The target is the bacterial transcription elongation factor GreA.

Target sequence: MEKIPMTPDGLARLEAELKSLKSVDRPAVIRAISEARDHGDLSENAEYHAARERQSFIEGRIKELEDVTSRAEVIDISKLSGDTVRFGATVSVLDEDSEEQTTYQIVGAHEADLKAGRISVASPIGKALIGKKVGDSIEVKAPGGSKFYEVTMVRFG

Starting minibinder sequence: NEEDEPAASEEEIEELKKVLRRILKGELLPGIGELDEPDMFKIAKILKSEGIDLSKFSLRQLFNAAEEVFYLFFTKEEIEDLAKFLVKNR

Structure prediction before any mutation:
Amino acid sequence: MEKIPMTPDGLARLEAELKSLKSVDRPAVIRAISEARDHGDLSENAEYHAARERQSFIEGRIKELEDVTSRAEVIDISKLSGDTVRFGATVSVLDEDSEEQTTYQIVGAHEADLKAGRISVASPIGKALIGKKVGDSIEVKAPGGSKFYEVTMVRFG
Amino acid sequence: NEEDEPAASEEEIEELKKVLRRILKGELLPGIGELDEPDMFKIAKILKSEGIDLSKFSLRQLFNAAEEVFYLFFTKEEIEDLAKFLVKNR
């Protein structure tokens, strides 16, 4: 069974989600199923089906998180240093066309969250950044042709 | 071109892309990190709730729109899987 690279914060977030699913979401959906059965024929079919679908989602997510967290290989990014992009690095890039600058942290796939600035090491931009240093240019294939970015900052922590 | 497409208009495609960009940015649901089946289901539900009529789009149109929005953060294979999922869940 393959190990999954993960930051300490990423594992903590997944474990918190797993705990919440088990202690909050699972009991709530069990109650919703029971209430749907009590509340009437026509509404019961739609409400019951929706609640059962939500239950399936919750149970599936719990199983996934138990698997992912059990396979996590935690990489302590506070102990990383250097000038080369690798797992856990915080990297700024300049879009060479728009001149827009964006900062990402490169993390495991299961802890990626673009709104929080976390990108997967397996994503096209994450893969292109691995091994690069400040001043390097990267190319990412886009539908309309290649997009080019310059690495403007690399740090750990 | 539009004359050879039996499906969505250019305006409808642009609306689809706008909603997809909001999804990518985490504006319509918590940020997505991968395109597994639970996340694809959430995306389909959000597209419908935002007024996108998925039945108007061909598989090619769904793939092209999703690729244009998601290409930096998801692989071509993941985007293809999403487009196929959206067709099945129209």
């Amino acid at each position: 069974m393959e190990k999954i690279p993960m930051t300490p914060d990423g594992l903590a977030r997944l474990e918190a989600e797993l705990k919440s699913l088990k202690s909050v979401d699972r009991p709530a959906v069990i109650r919703a199923i029971s209430e749907a059965r009590d509340h009437g024929d026509l509404s019961e079919n739609a409400e019951y089906h929706a609640a059962r679908e939500r239950q399936s989602f919750i149970e599936g997510r719990i199983k996934e998180l138990e698997d992912v967290t059990s396979r996590a290989e935690v990489i302590d990014i506070s102990k990383l240093s250097g000038d080369t992009v690798r797992f856990g690095a915080t990297v700024s890039v300049l879009d060479e066309d728009s001149e827009e600058q964006t900062t990402y942290q490169i993390v495991g796939a299961h802890e990626a969250d673009l709104k929080a600035g976390r990108i997967s090491v397996a994503s096209p931009i994450g893969k292109a950044l691995i091994g690069k240093k400040v001043g390097d240019s990267i190319e990412v294939k886009a539908p309309g042709g290649s997009k080019f970015y310059e690495v403007t900052m690399v740090r750990f922590g | 071109n539009e004359e050879d497409e039996p499906a969505a208009s250019e305006e409808e495609i642009e609306e689809l892309k706008k909603v997809l960009r909001r999804i990518l940015k985490g504006e319509l649901l918590p940020g997505i990190g991968e395109l597994d089946e639970p996340d694809m289901f959430k995306i389909a539900k959000i597209l419908k709730s935002e007024g996108i009529d998925l039945s108007k789009f061909s598989l090619r149109q769904l793939f092209n729109a999703a690729e244009e929005v998601f290409y930096l953060f998801f692989t071509k294979e993941e985007i293809e899987d999403l487009a196929k999922f959206l067709v099945k869940n129209r």

All structures and binding effects described here are computed, not measured.

The first round introduces p.Pro38Tyr, and its predicted consequence for complex formation is a large gain. Pro38, in the binder's second helix, rests against target Phe57, whereas the tyrosine only grazes that ring. Elsewhere, binder Glu34 gains a hydrogen bond to the backbone of target His110. These contacts hardly explain so large an effect. Removing proline may let the helix settle more favorably, although this is an inference. The variant becomes the baseline, the design on which further substitutions are made and judged.

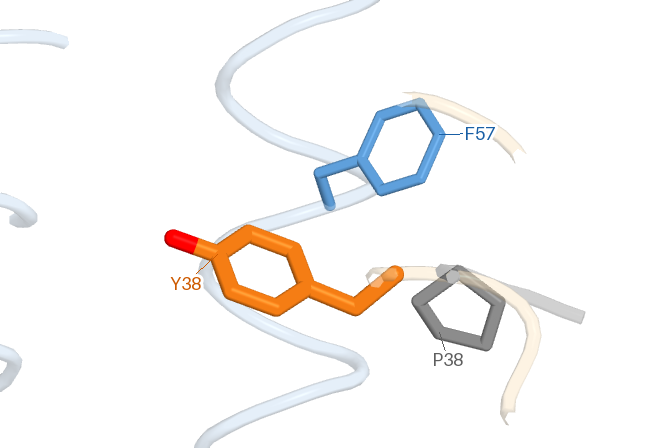
The p.Pro38Tyr site beside target Phe57, with the old side chain in gray, the new one in orange and target residues in blue. These views use one predicted model apiece and draw its polar contacts as dashes; the text counts only contacts that most of the models share.

When introduced into this binder, p.Gly31Phe/p.Thr75Tyr has no appreciable effect on predicted binding. Both loop positions previously made only marginal contact. Phe31 now lies against target Ala112, Asp113 and Leu114, and Tyr75 against target Ser123 and Pro124. However, binder Ile32 loses its backbone hydrogen bond with target Leu114, and binder Glu34 loses both its packing against target His110 and its bond to that residue's backbone. The gains and losses may cancel, and the baseline is retained.

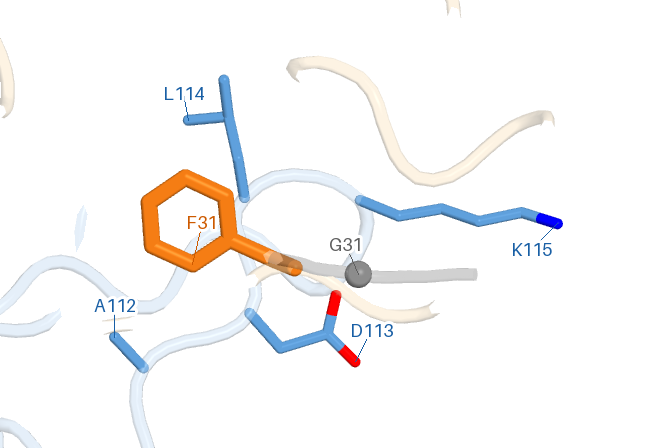
The p.Gly31Phe site with target Ala112, Asp113, Leu114 and Lys115.

Against the target, the p.Leu72Phe variant is predicted to perform worse than the baseline. Leu72, in the binder's third helix, sits among target Ile125, Val140 and Tyr149 and shares a backbone hydrogen bond with Ile125. Phenylalanine keeps these contacts and also reaches target Tyr104, but binder Tyr71 parts from target Lys147, and binder Glu34 loses its bond to the target His110 backbone. The larger ring may fit this hydrophobic site only by displacing its neighbors. Leucine is kept.

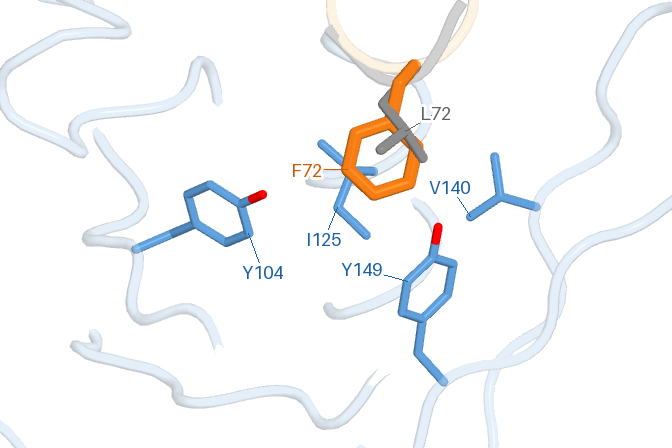
The p.Leu72Phe site among target Tyr104, Ile125, Val140 and Tyr149.

In terms of modelled binding, the p.Phe74Ile variant is essentially unchanged. The binder's loop phenylalanine leans on target Leu114, while isoleucine merely brushes target Pro124. The bonds from binder Ile32 and Glu34 to the target backbone disappear, but Glu34 also escapes the like charge of target Glu64. An aromatic ring at position 74 thus appears dispensable, though the substitution is not adopted.

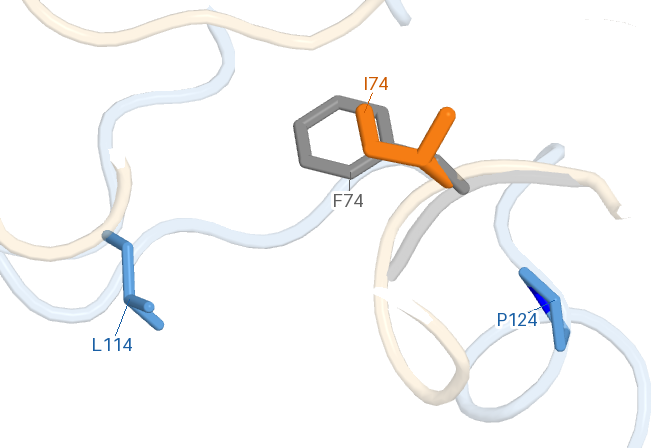
The p.Phe74Ile site with target Leu114 and Pro124.

The next substitution, p.Ile32Leu, registers as a predicted affinity gain. Either residue in this binder loop forms the same backbone hydrogen bond with target Leu114, so the contacts do not explain the result. Moving the side-chain branch away from the backbone may ease the loop's conformation. The bond from binder Glu34 to the target His110 backbone is lost again, which suggests that it matters little. Leu32 joins Tyr38 in the baseline.

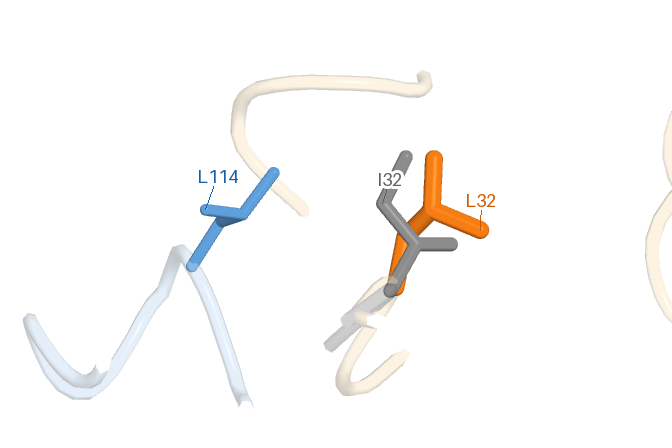
The p.Ile32Leu site beside target Leu114.

For p.Phe41Leu/p.Phe74Glu, the computed consequence for complex formation is a large loss. In the baseline, Phe41 of the binder's second helix contacts target Glu53 and Phe57, and binder Phe74 contacts target Leu114. The variant cannot be placed reliably on the target, so its contacts are unknown. Losing an aromatic partner for Phe57 and bringing a carboxylate near a hydrophobic surface are both plausible costs, but this round cannot separate them. Neither substitution is kept.

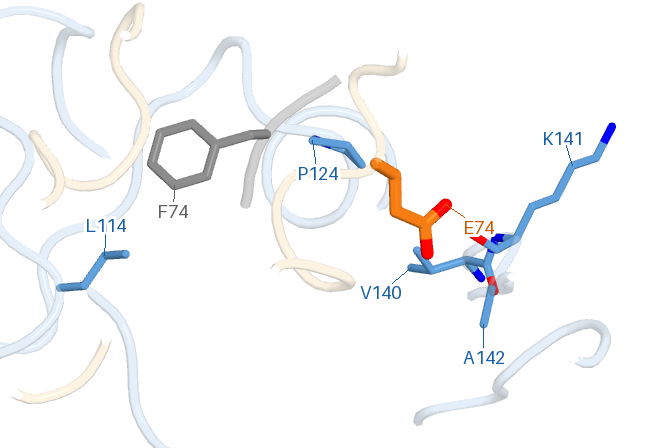
The p.Phe74Glu site, with the variant superimposed on the earlier design's pose, near target Leu114, Pro124, Val140, Lys141 and Ala142.

Introducing p.Asp36Asn/p.Lys45Glu improves predicted binding to the target. Binder Asp36, in a loop, lay close to the similarly charged target Glu64, whereas neutral asparagine lightly touches target Arg61 and Glu64. In the binder's second helix, Lys45 had no stable partner, but Glu45 forms a salt bridge with target Arg54. Binder Tyr38 also gains packing against target Ile58 and Arg61, and binder Phe41 against Arg54. Better charge complementarity probably seats the helix more closely, although neither substitution can be credited alone. Both are carried forward.

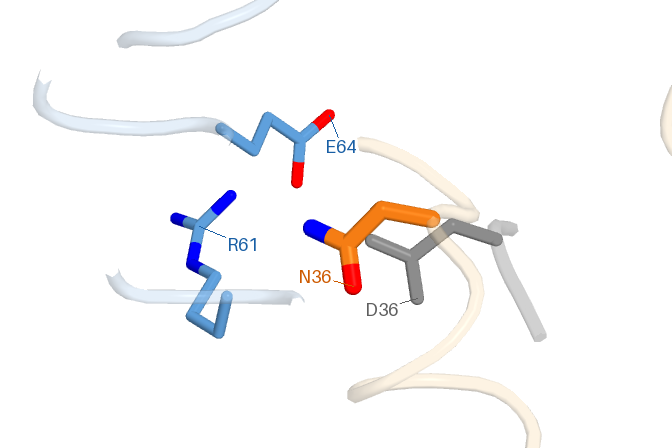
The p.Asp36Asn site with target Arg61 and Glu64.

The p.Thr75Ser variant is expected to perform on par with the baseline. Threonine in this binder loop skims target Ala122 and Pro124, and serine skims only Pro124. The missing methyl group seems to contribute little at the rim of the interface, and the baseline stands.

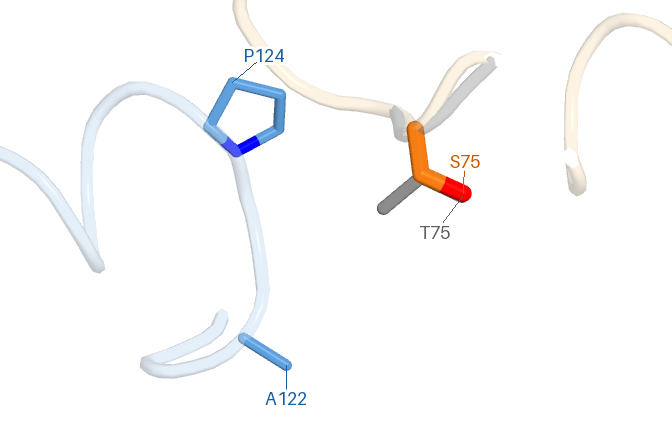
The p.Thr75Ser site with target Ala122 and Pro124.

With p.Leu32Tyr/p.Phe74Gln, modelled binding is impaired. Binder Tyr32 lacks leucine's backbone hydrogen bond with target Leu114 and makes only glancing contact with target Ala112, Asp113 and Leu114. Binder Gln74 gives up the packing against Leu114 and just reaches target Pro124. Binder Leu24 gains contact with Leu114, while binder Glu34 loses the salt bridge it makes with target Arg61 in the baseline. A shift of the binder's loops could account for the loss, but it cannot be assigned to either substitution. Both are set aside.

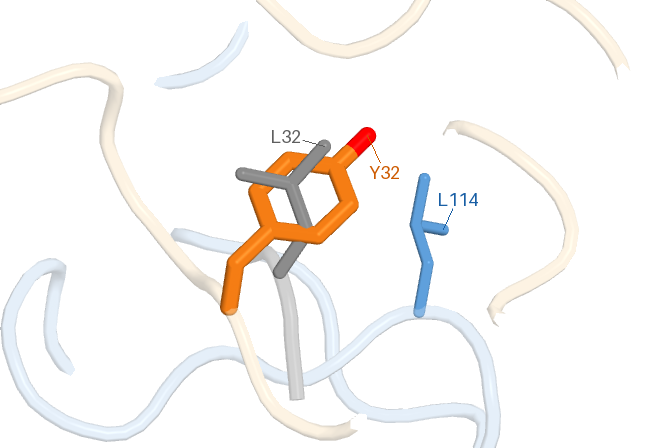
The p.Leu32Tyr site beside target Leu114.

The p.Glu67Phe substitution registers as roughly neutral for predicted affinity. Glu67, in the binder's third helix, already rests on target Pro143. Phenylalanine extends this contact to target Ala142, and binder Tyr38 gains contact with target Leu21. Since such different side chains fare alike, the position appears permissive. Glutamate remains in the baseline.

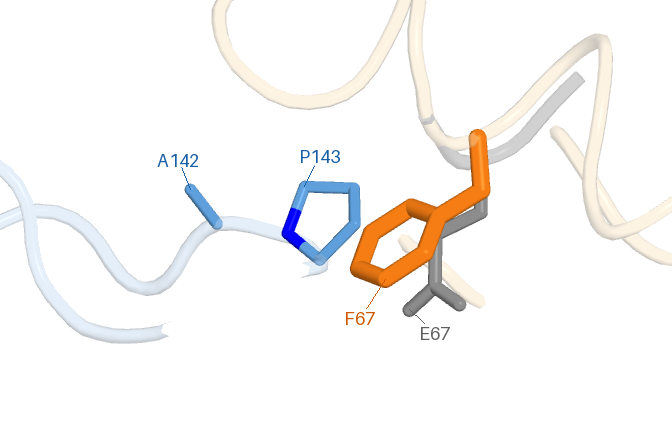
The p.Glu67Phe site with target Ala142 and Pro143.

For p.Lys25Phe, the predicted consequence for complex formation is a loss. Lys25, in the binder's first helix, scarcely meets target Lys115. The phenylalanine presses against target Leu114, as does its neighbor Leu24, and binder Asn36 gains a hydrogen bond to target Glu64. In exchange, binder Leu32, Glu34 and Tyr71 lose their respective interactions with target Leu114, Arg61 and Val140. Added bulk around Leu114 may disturb the wider interface, and lysine is retained.

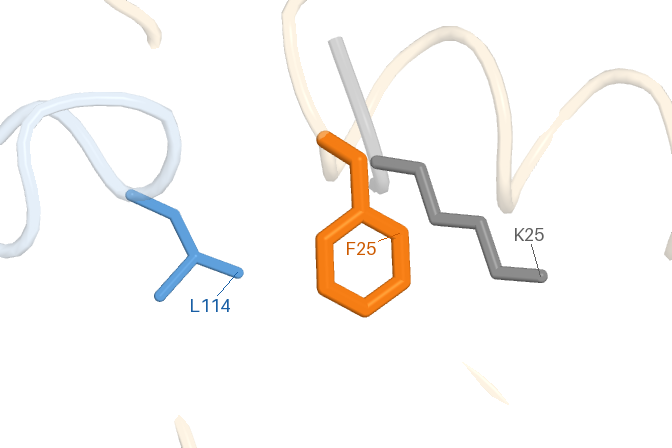
The p.Lys25Phe site beside target Leu114.

When introduced into the baseline, p.Phe73Ala impairs computed binding. Phe73 projects from the binder's third helix into a hydrophobic cluster of target Tyr104, Leu114, Ile119 and Ile125, of which alanine reaches only Leu114. The truncation probably leaves this site underfilled, and a new contact between binder Tyr38 and target Leu21 does not compensate. Phenylalanine stays.

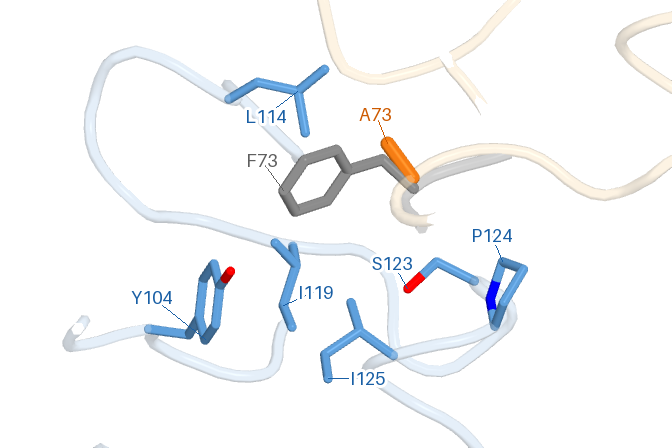
The p.Phe73Ala site among target Tyr104, Leu114, Ile119, Ser123, Pro124 and Ile125.

Against the target, the p.Glu37Lys variant is predicted to match the baseline. Both residues lie against target Phe57 from the binder's second helix. Tolerance of the charge reversal suggests that this contact uses the aliphatic stretch common to both side chains. The baseline is unchanged.

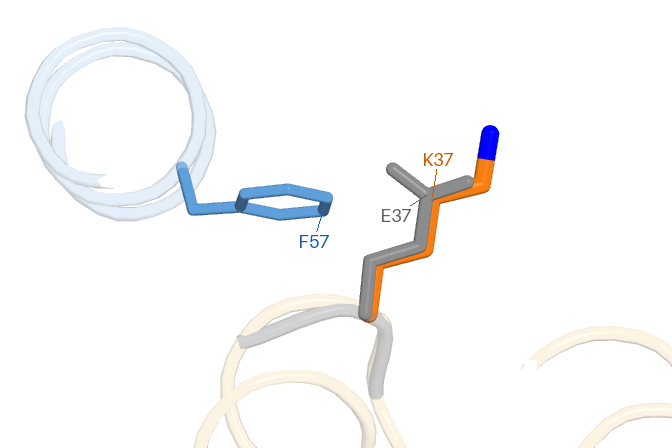
The p.Glu37Lys site beside target Phe57.

In terms of predicted binding, the p.Glu34Pro variant is impaired. Binder Glu34, although close to the like-charged target Glu64, forms a salt bridge with target Arg61 and both packs against and hydrogen-bonds to target His110. Proline offers only packing, against target Ala109 and His110. Binder Leu24 and Asn36 gain contacts with target Leu114 and Glu64, respectively, but binder Leu32 and Phe74 lose their interactions with Leu114, and binder Glu45 loses its salt bridge with target Arg54. Proline's constrained backbone may reshape the loop, with effects well beyond it. The substitution is not kept.

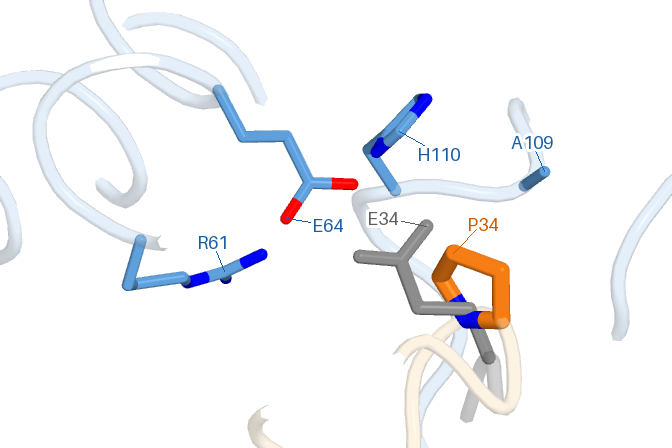
The p.Glu34Pro site with target Arg61, Glu64, Ala109 and His110.

At the same position, p.Glu34Leu registers as neutral for expected affinity. Leucine preserves the packing against target His110 without the hydrogen bond or the salt bridge. It also removes the like-charge pairing with target Glu64, to which binder Asn36 now hydrogen-bonds. Glutamate's polar contacts therefore seem replaceable, which supports a conformational reading of the proline result. The baseline keeps Glu34.

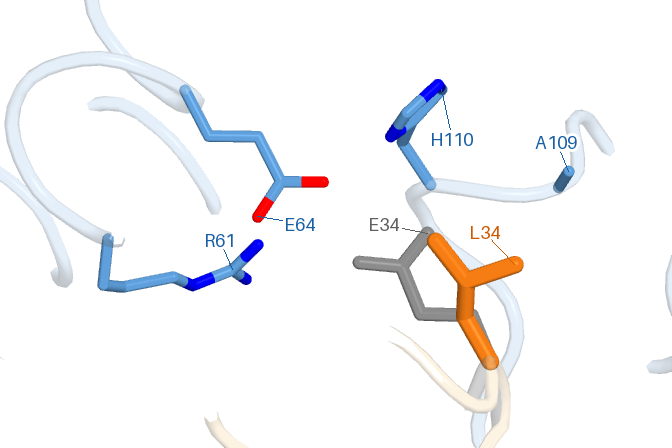
The p.Glu34Leu site with target Arg61, Glu64, Ala109 and His110.

The p.Glu68Arg substitution makes no clear difference to predicted complex formation. Glu68, in the binder's third helix, hardly reaches target Pro143, whereas the longer arginine lies against it. This contact is presumably too peripheral to matter, and arginine is not adopted.

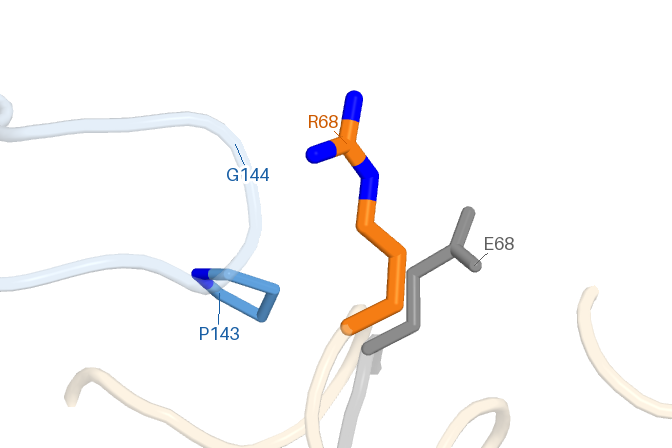
The p.Glu68Arg site with target Pro143 and Gly144.

When introduced into this binder, p.Tyr38Ala/p.Phe41Arg severely impairs predicted binding. In the baseline, binder Tyr38 covers target Phe57, Ile58 and Arg61, and binder Phe41 covers target Glu53, Arg54 and Phe57. Ala38 retains only a faint contact with Phe57, and Arg41 finds no stable partner. The salt bridge from binder Glu45 to target Arg54 also disappears, as does the contact of Phe85, in the binder's fourth helix, with target Phe57. Removing both rings probably dismantles this patch, and arginine may also be repelled by Arg54, though the individual contributions are unresolved. The baseline is retained.

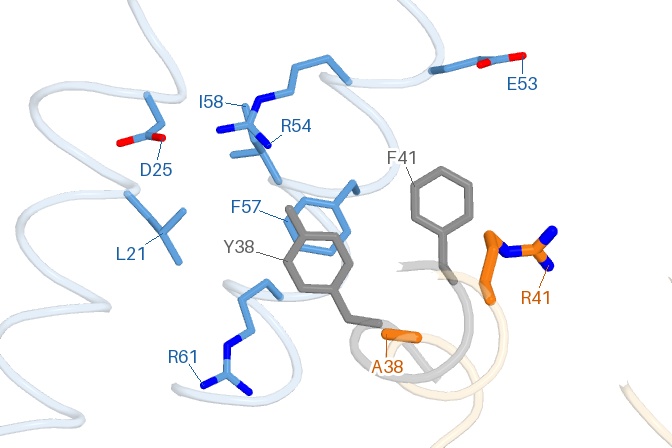
The p.Tyr38Ala/p.Phe41Arg sites with target Leu21, Asp25, Glu53, Arg54, Phe57, Ile58 and Arg61.

The best design overall carries p.Ile32Leu/p.Asp36Asn/p.Pro38Tyr/p.Lys45Glu. It is predicted to bind far better than the starting design, and its interface is modelled with confidence.

Final sequence: NEEDEPAASEEEIEELKKVLRRILKGELLPGLGELNEYDMFKIAEILKSEGIDLSKFSLRQLFNAAEEVFYLFFTKEEIEDLAKFLVKNR

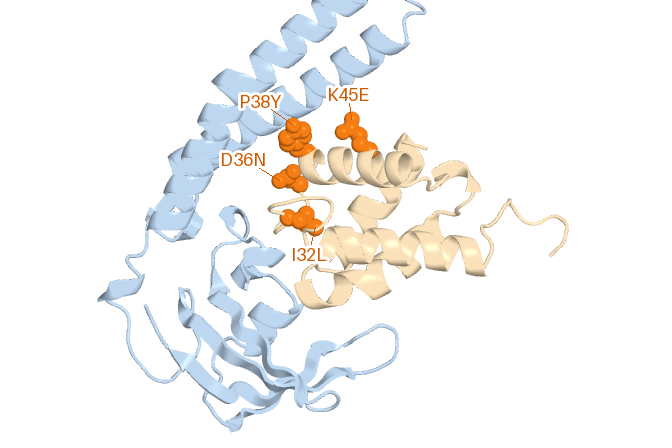
The whole final complex, with the target in pale blue, the binder in pale orange and the side chains that differ from the start as orange spheres.

The predictions favor a binder that engages two patches on GreA. At the helical patch around target Phe57, they favor aromatic residues at binder positions 38 and 41, supported by binder Phe85. They also favor the combination of a neutral residue at position 36, near target Glu64, and an acidic residue at position 45, opposite target Arg54. At the hydrophobic patch around target Ile125, they favor leucine over phenylalanine at binder position 72 and a large hydrophobic ring at 73, with binder Tyr71 lying across target Val140, Ala142, Pro143 and Lys147. In the binder loop that meets target His110 and Leu114, leucine is preferred at position 32, while glutamate and leucine serve equally at 34.

The predictions disfavor proline at binder positions 34 and 38, a bulky ring at 25, truncation at 73 and joint removal of the rings at 38 and 41. Polar residues at 74 warrant caution, although they appear only in paired substitutions. The substitutions tried at binder positions 31, 37, 67, 68 and 75 bring no predicted benefit, even where they add contacts.